The target is the Lin1244/Lin1753-like N-terminal domain-containing protein from Polaribacter sp. SA4-10, possibly just one domain of it, and the starting design is a 71-residue minibinder. All structures and binding outcomes here come from computational prediction, not measurement.

Target: MNRKIKRLIKNFSGNGFLIYSFILTEIYRDKGYFLEWDNDADFDIFEALNISENLVNEVVNYSCLIGLFNQELWEEKNIITTKNIQEFWAKVAKIVKRKNQAVISDFLVKT

Starting design: MEEERFRRKALDILKKVVQDMNKGRGEPDKEDVLDLIFEYFRESPSIGPSSYIIYAAFAQLFDLLFEFIEN

The predicted pose of the binder on its target:
């Protein structure tokens, strides 16, 4: 994680880190273990951070390339997630002693 | 609702830290940023699972950013 974040910042500066942080916390806020990228996602980030939609798309693609997000789920299903995100979500769910409801198995990253 | 308010405030702080970093104005005070996040966390004592994960995520994100700045 740390080395991949350093690569992201080196390639996209602080705005890349802002975009990654927005998306990561949106994942956890929405479904907890994944985010479905819809037609308004680029605009939502532009409105929130004043960062261009083109740069957002570049950062998402680069994040998949270096393994911050799962590339296969991104390309095939427009789903943003990764193993580390789902493991952190599962860890938090255990800490708060909450039973999971409808977990969509097709969006889980295999070990 | 309260998760989104905290998330937005934390993203604004993160944006300001990034802007100061880009200007070369010196190091942001890590303790002041963490104190702000901790203060907000204390003001929301009945926090559900989604609130807890958001606070924990930002703690990691700020640690990563400050580690990058310091190195």
């Amino acid at each position: 994680m740390n080395r991949k974040i350093k690569r992201l910042i080196k390639n996209f500066s602080g705005n890349g880190f802002l975009i990654y942080s927005f998306i990561l916390t949106e994942i956890y806020r929405d479904k907890g273990y994944f985010l479905e990228w819809d037609n308004d996602a680029d605009f939502d980030i532009f409105e929130a951070l004043n960062i261009s939609e083109n740069l957002v798309n570049e950062v998402v693609n680069y994040s998949c390339l270096i393994g911050l997000f799962n590339q296969e789920l991104w390309e095939e299903k427009n789903i943003i997630t990764t193993k580390n995100i789902q493991e952190f979500w599962a860890k938090v769910a255990k800490i708060v002693k909450r039973k999971n409801q409808a977990v969509i198995s097709d969006f889980l990253v295999k070990t | 609702m309260e998760e989104e308010r905290f998330r937005r405030k934390a993203l604004d702080i993160l944006k300001k830290v990034v802007q100061d970093m880009n200007k070369g104005r010196g190091e942001p005070d890590k303790e002041d940023v963490l104190d702000l996040i901790f203060e907000y966390f204390r003001e929301s004592p009945s926090i559900g699972p989604s609130s807890y994960i958001i606070y924990a995520a930002f703690a990691q994100l700020f640690d990563l950013l400050f580690e990058f700045i310091e190195n």

The binder lays its first and third helices against a largely helical surface. From helix 1, Glu4 and Arg7 form salt bridges with target Arg29 and Glu26, respectively, while Leu11, Leu14 and Val18 cover the patch around target Phe17, Leu18 and Phe22. Helix 3 runs from Pro49, against target Val96, through Ile53 and Leu61 to Phe68, against target Lys6 and Ile9.

## Trial 1: R7Y/K15R/I54W

Set against the starting design, R7Y/K15R/I54W is predicted to bind far less well. Binder Arg7 had paired with target Glu26, Lys15 had rested on target Leu18, and Ile54 had lain against target Thr25, Tyr28 and Arg29. The variant has no reliable placement, and the three effects cannot be separated.

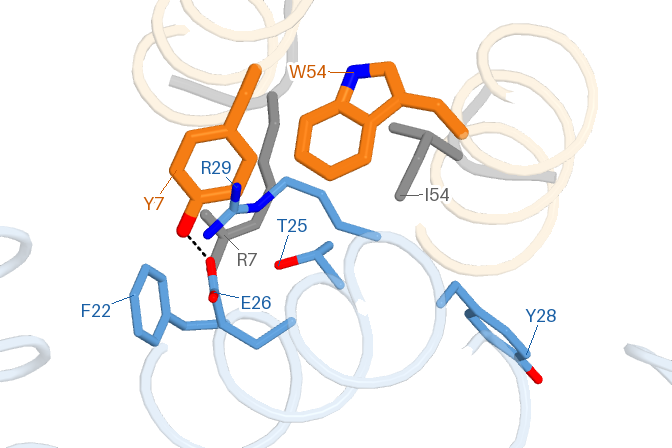
R7Y and I54W near target Phe22, Thr25, Glu26, Tyr28 and Arg29, with old side chains gray, new ones orange and target residues blue. These views use one predicted model apiece and draw its polar contacts as dashes; the description keeps to bonds found in a majority of the models.

## Trial 2: K15Q/L65Y/E67Q

K15Q/L65Y/E67Q seems to help predicted binding, and becomes the working design. Binder Gln15 retains lysine's contact with target Leu18 and its hydrogen bond to the backbone of target Leu49. Tyr65 takes over leucine's contact with target Phe17, while Gln67 drops glutamate's hydrogen bond to target Asn2. Binder Ile54 and Leu64 also lose target Tyr28 and Phe17, respectively. These contacts do not explain the gain, and no one substitution can claim it.

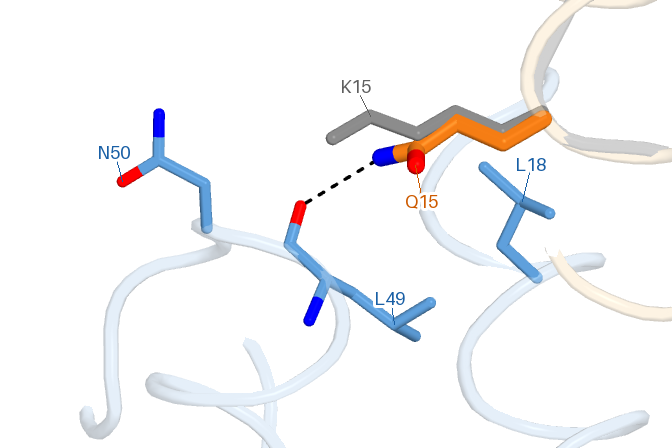
K15Q with target Leu18, Leu49 and Asn50.

## Trial 3: R7Y

Introduced alone into the working design, R7Y produces a large loss in predicted binding. Besides its salt bridge to target Glu26, binder Arg7 hydrogen-bonds to target Thr25 and the backbone of Phe22. Tyrosine lacks the charge and the multiple donors for that network, which probably explains why the model finds no convincing complex.

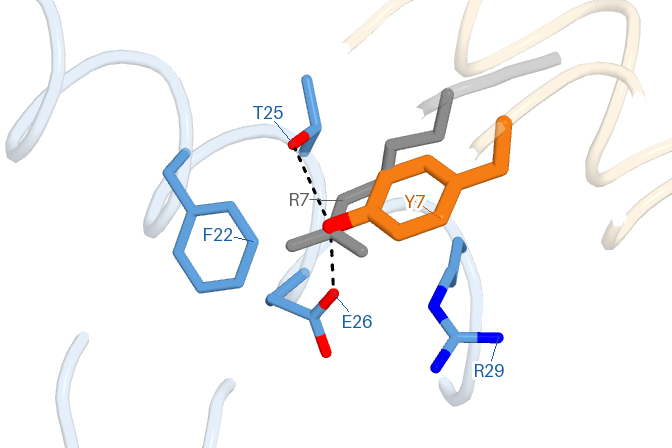
R7Y with target Phe22, Thr25, Glu26 and Arg29.

## Trial 4: P49K

Predicted binding under P49K is severely impaired. Binder Pro49 sits against target Val96 and Arg98, and with lysine the docking becomes uncertain. A positive charge may be unwelcome between a hydrophobic side chain and an arginine.

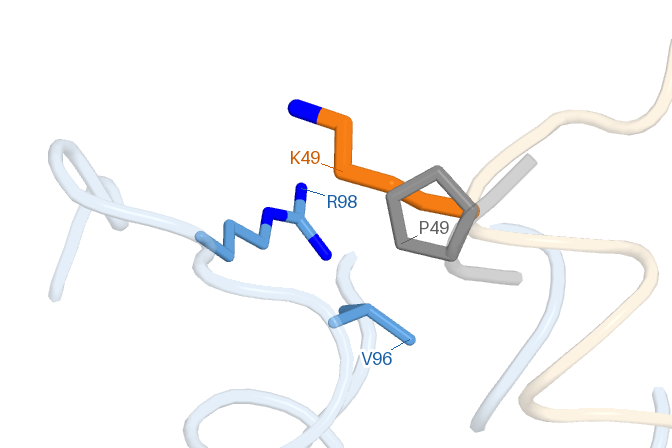
P49K beside target Val96 and Arg98.

## Trial 5: Q60Y/L64M/Y65N

Swap in Q60Y/L64M/Y65N and the design is expected to be a much weaker binder. Binder Gln60 only grazed target Phe88, and Leu64 target Asn2 and Ile5, whereas Tyr65 lay against target Phe17. Losing that ring contact to a small polar asparagine is a plausible cause, but the variant has no trustworthy pose and all three changed together.

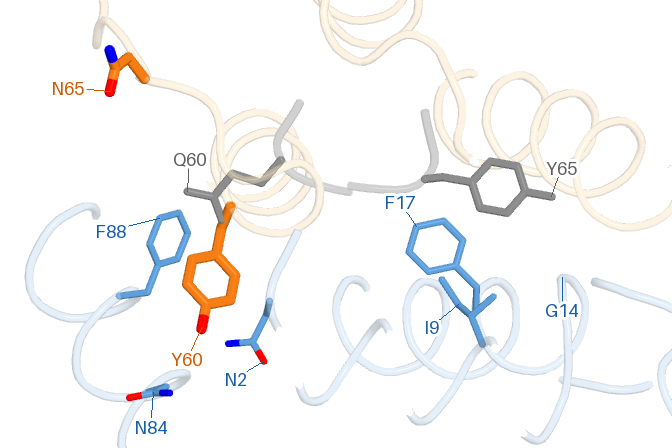
Q60Y and Y65N with target Asn2, Ile9, Gly14, Phe17, Asn84 and Phe88.

## Trial 6: P49S

Compared with the working design, P49S is far inferior in predicted binding. Proline's contacts with target Val96 and Arg98 give way to an ill-defined complex. Serine is uncharged, so lysine's charge cannot be the whole story at this position. More likely, the site needs a nonpolar side chain.

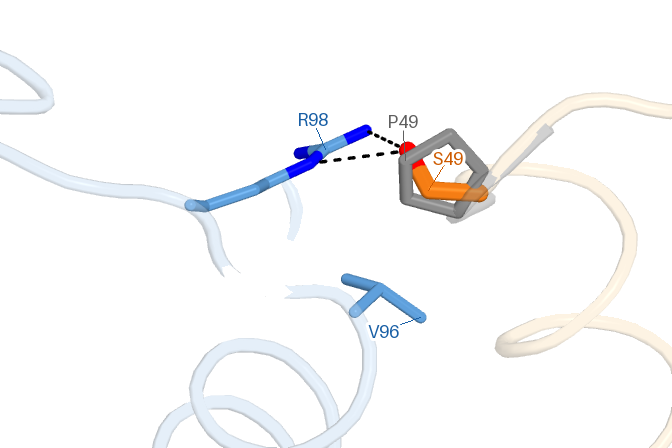
P49S beside target Val96 and Arg98.

## Trial 7: R8W/I54N

R8W/I54N appears to hurt predicted binding badly. Binder Arg8 had only brushed target Phe22 and Ala48, and Ile54 had leaned on target Arg29. Tryptophan adds bulk and asparagine removes hydrophobic surface. Either could be responsible, and there is no dependable structure to inspect.

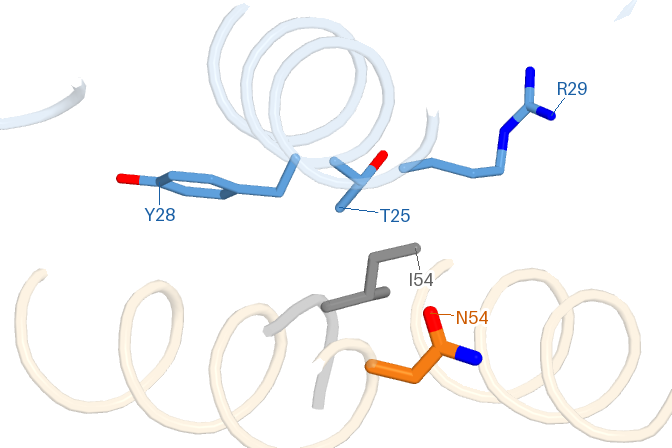
I54N with target Thr25, Tyr28 and Arg29.

## Trial 8: Q67M

In the working design, Q67M brings a steep fall in predicted binding. Binder Gln67 had no consistent target contact, methionine just brushes target Asn2, and binder Arg7 adds a contact with target Arg29. None of this accounts for the loss, though a polar side chain may suit this edge better.

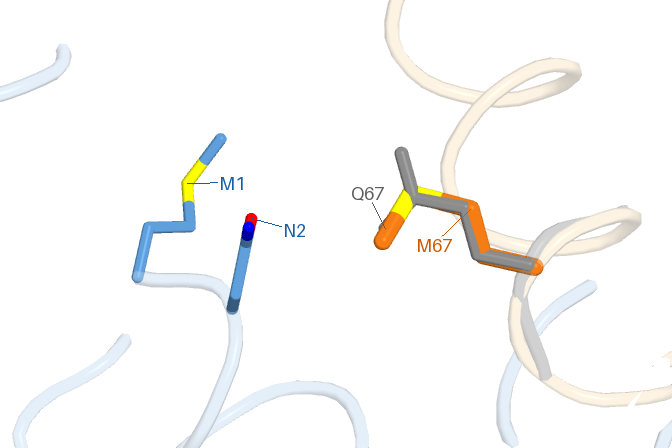
Q67M near target Met1 and Asn2.

## Trial 9: L14F

With L14F, modelled binding is greatly impaired. Binder Leu14 nestles against target Phe17 and Leu18, and the phenylalanine variant cannot be placed with confidence. Both residues are hydrophobic, so the likely trouble is shape: a larger, rigid ring may not fit.

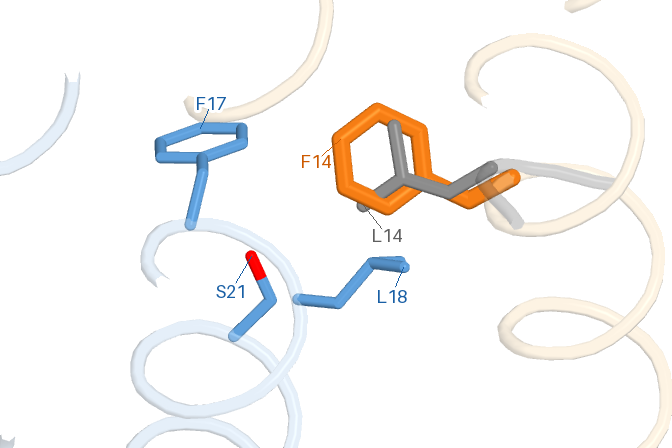
L14F with target Phe17, Leu18 and Ser21.

## Trial 10: P49L

Put in P49L and the result is a stronger predicted binder, which becomes the working design. Where proline touched target Val96 and Arg98, leucine keeps Val96 and reaches Trp89 and Ala93. It apparently fills a hydrophobic patch that proline only partly covered, which also fits the losses with lysine and serine.

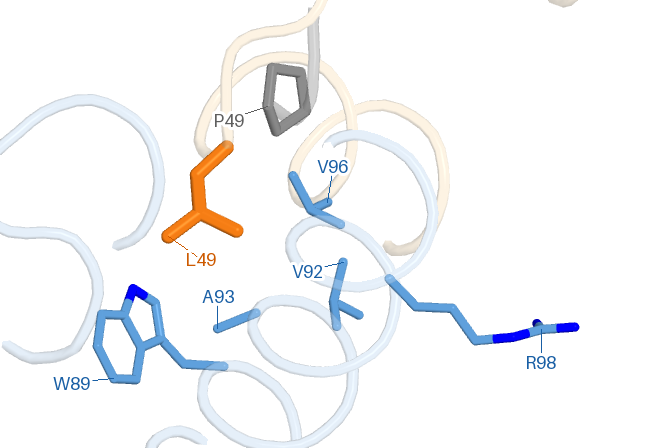
P49L among target Trp89, Val92, Ala93, Val96 and Arg98.

## Trial 11: G48S/I53L/E70F

Against the new working design, G48S/I53L/E70F comes out far inferior in predicted binding. Binder Ser48 grazes target Val96, where glycine had no steady contact, and position 70 stays clear of the target. Leu53 meets the same target residues as isoleucine did (Tyr28, Phe88, Trp89 and Val92), and binder Leu49 gains Val92. The contacts leave the loss unexplained.

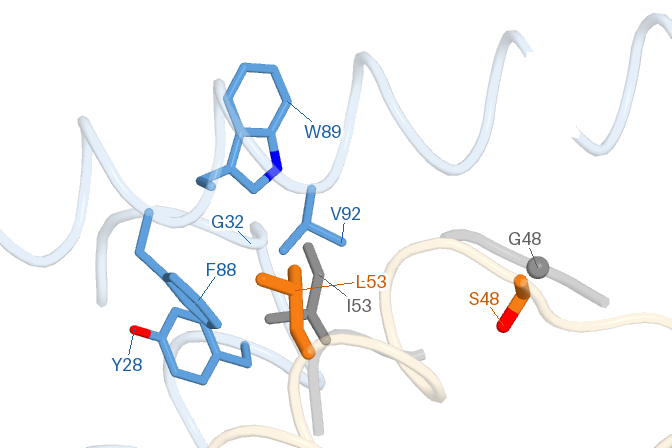
I53L and G48S with target Tyr28, Gly32, Phe88, Trp89 and Val92.

## Trial 12: L11M/L61M

L11M/L61M looks very damaging to predicted binding. Binder Met11 keeps target Ser21 and Phe22 and adds target Leu49, while Met61 keeps target Phe17, Tyr20 and Leu24 but loses Ser21. A few contacts appear elsewhere, yet binder Arg7 loses its hydrogen bond to the target Phe22 backbone and its packing against Glu26. One or both methionines may shift the helices enough to disturb that network.

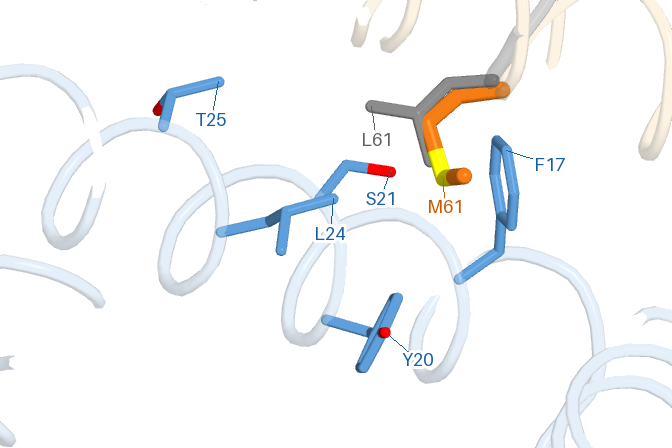
L61M with target Phe17, Tyr20, Ser21, Leu24 and Thr25.

## Trial 13: A56F

Added to the working design, A56F produces essentially no net change in predicted binding, and is not kept. Binder Ala56 touches target Phe88, whereas phenylalanine lies against Val92. One hydrophobic contact seems simply to replace another.

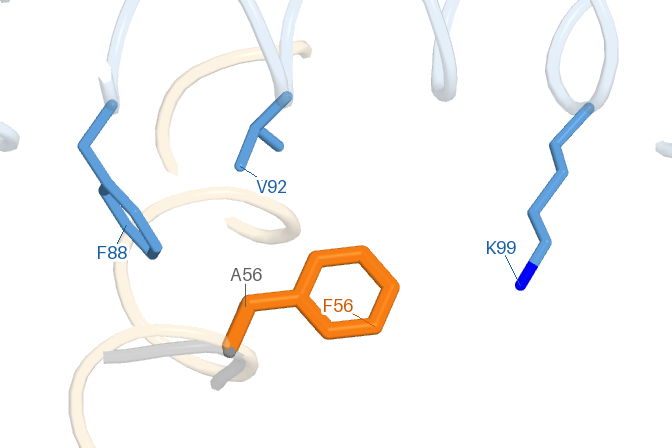
A56F with target Phe88, Val92 and Lys99.

## Trial 14: Y65I

Computed binding under Y65I is sharply reduced, and no reliable pose remains. Binder Tyr65 had rested on target Phe17, as leucine did at the start, so an aromatic ring is not essential. Isoleucine, branched close to the backbone, may lack the reach or sit poorly in the helix.

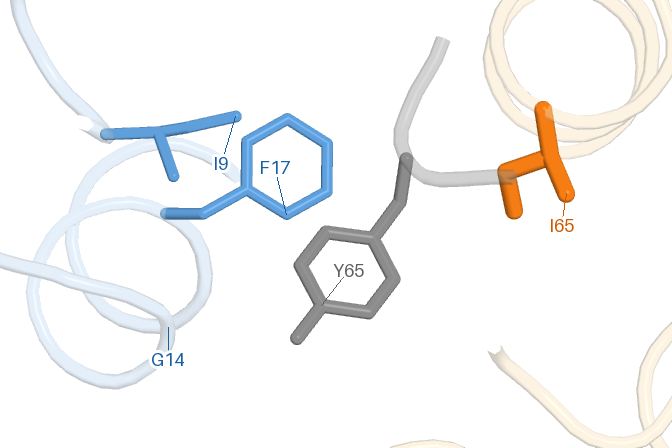
Y65I, laid onto the earlier design's pose, with target Ile9, Gly14 and Phe17.

## Trial 15: R7Y

Swap R7Y into the current working design and it is again predicted to be a far weaker binder. Binder Arg7 here touches target Arg29 as well as bonding to Phe22, Thr25 and Glu26, and tyrosine leaves the docking unresolved. The added packing at binder Leu49 evidently cannot make up for this polar anchor.

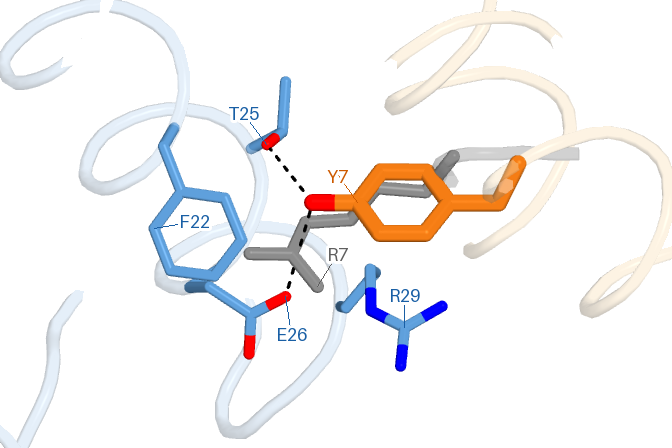
R7Y beside target Phe22, Thr25, Glu26 and Arg29.

## Trial 16: G26V/L64Q

Next to the working design, G26V/L64Q is predicted to bind much more poorly, with no credible placement. Binder Gly26 lies in a loop without steady target contact, while Leu64 touches target Asn2. Valine might strain the loop, or glutamine might remove useful nonpolar surface, and this trial cannot distinguish the two.

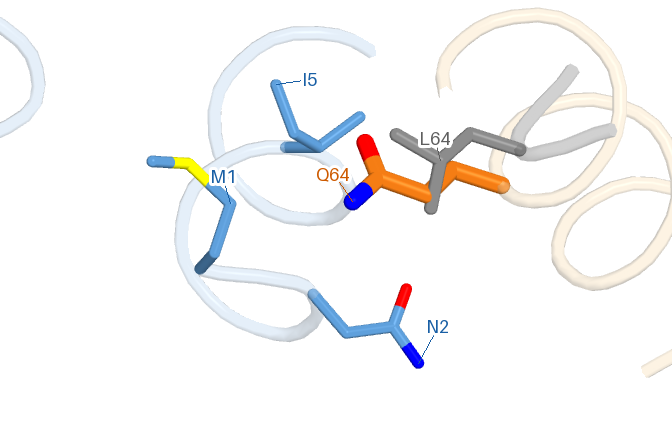
L64Q near target Met1, Asn2 and Ile5.

## Trial 17: N22D/I54L

N22D/I54L appears to benefit predicted binding, and both substitutions enter the working design. Binder Asp22 lightly touches target Ser13 and Gly14, where asparagine had no lasting contact. Leu54 retains isoleucine's contact with target Arg29 and adds Thr25. A closer fit there is plausible, as is a favorable charge near the start of a target helix, but neither substitution is tested alone.

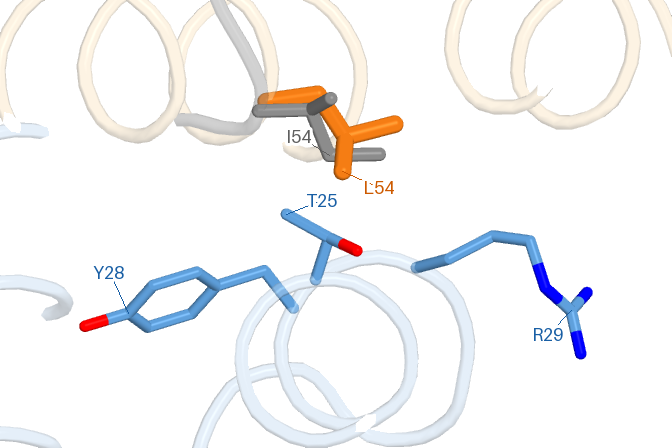
I54L with target Thr25, Tyr28 and Arg29.

## Trial 18: A56F

Introduced into this working design, A56F leaves predicted binding about where it was, and Ala56 stays. Phenylalanine again trades target Phe88 for Val92, while binder Ile53 picks up Phe88. The position seems to have room for a ring but little to gain from one.

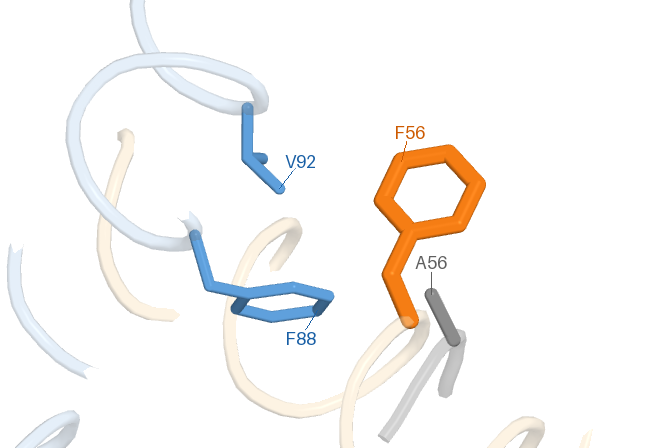
A56F beside target Phe88 and Val92.

## The resulting design

The best design overall is the one from trial 17, carrying K15Q/N22D/P49L/I54L/L65Y/E67Q. It is predicted to bind far better than the start, and its interface is modelled with confidence. In this model, binder Gln67 does hydrogen-bond to target Asn2, and binder Arg8 to the backbone of target Ala48.

Final design: MEEERFRRKALDILQKVVQDMDKGRGEPDKEDVLDLIFEYFRESPSIGLSSYILYAAFAQLFDLYFQFIEN

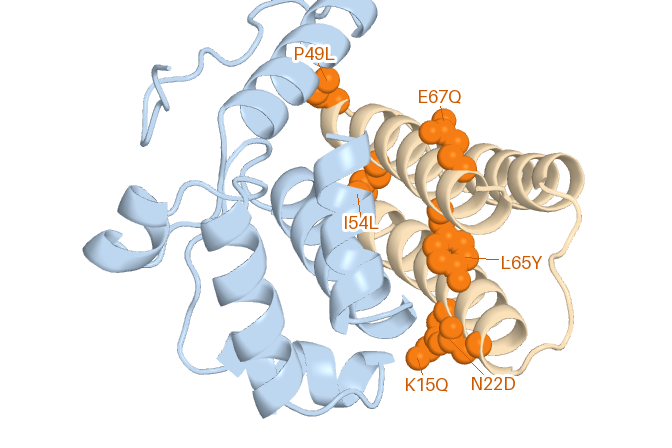
The whole final complex, with the target pale blue, the binder pale orange and the side chains that differ from the start as orange spheres.

## What this target wants

On binder helix 1, the predictions favor arginine at position 7, bonded to target Glu26, Thr25 and the Phe22 backbone, with Glu4 nearby pairing with target Arg29. Beside this polar anchor, they favor leucine at 14 against target Phe17 and Leu18. Leu11 and Val18 extend that packing, and Gln15 hydrogen-bonds to the target backbone.

On helix 3, the clearest predicted gain comes from leucine at 49, against target Trp89, Val92, Ala93 and Val96. Ile53, Leu54, Leu61 and Phe68 continue the hydrophobic face, although none is tested in isolation. Position 65 accommodates leucine or tyrosine against target Phe17, position 67 a polar glutamine or glutamate near target Asn2, and position 56 either alanine or phenylalanine.

The predictions argue against tyrosine at binder position 7, phenylalanine at 14, lysine or serine at 49, isoleucine at 65 and methionine at 67, and against methionines at 11 and 61 together. Hydrophobicity alone is not enough on this surface: the models favor side chains whose shape fits the site and which leave the Arg7 network intact.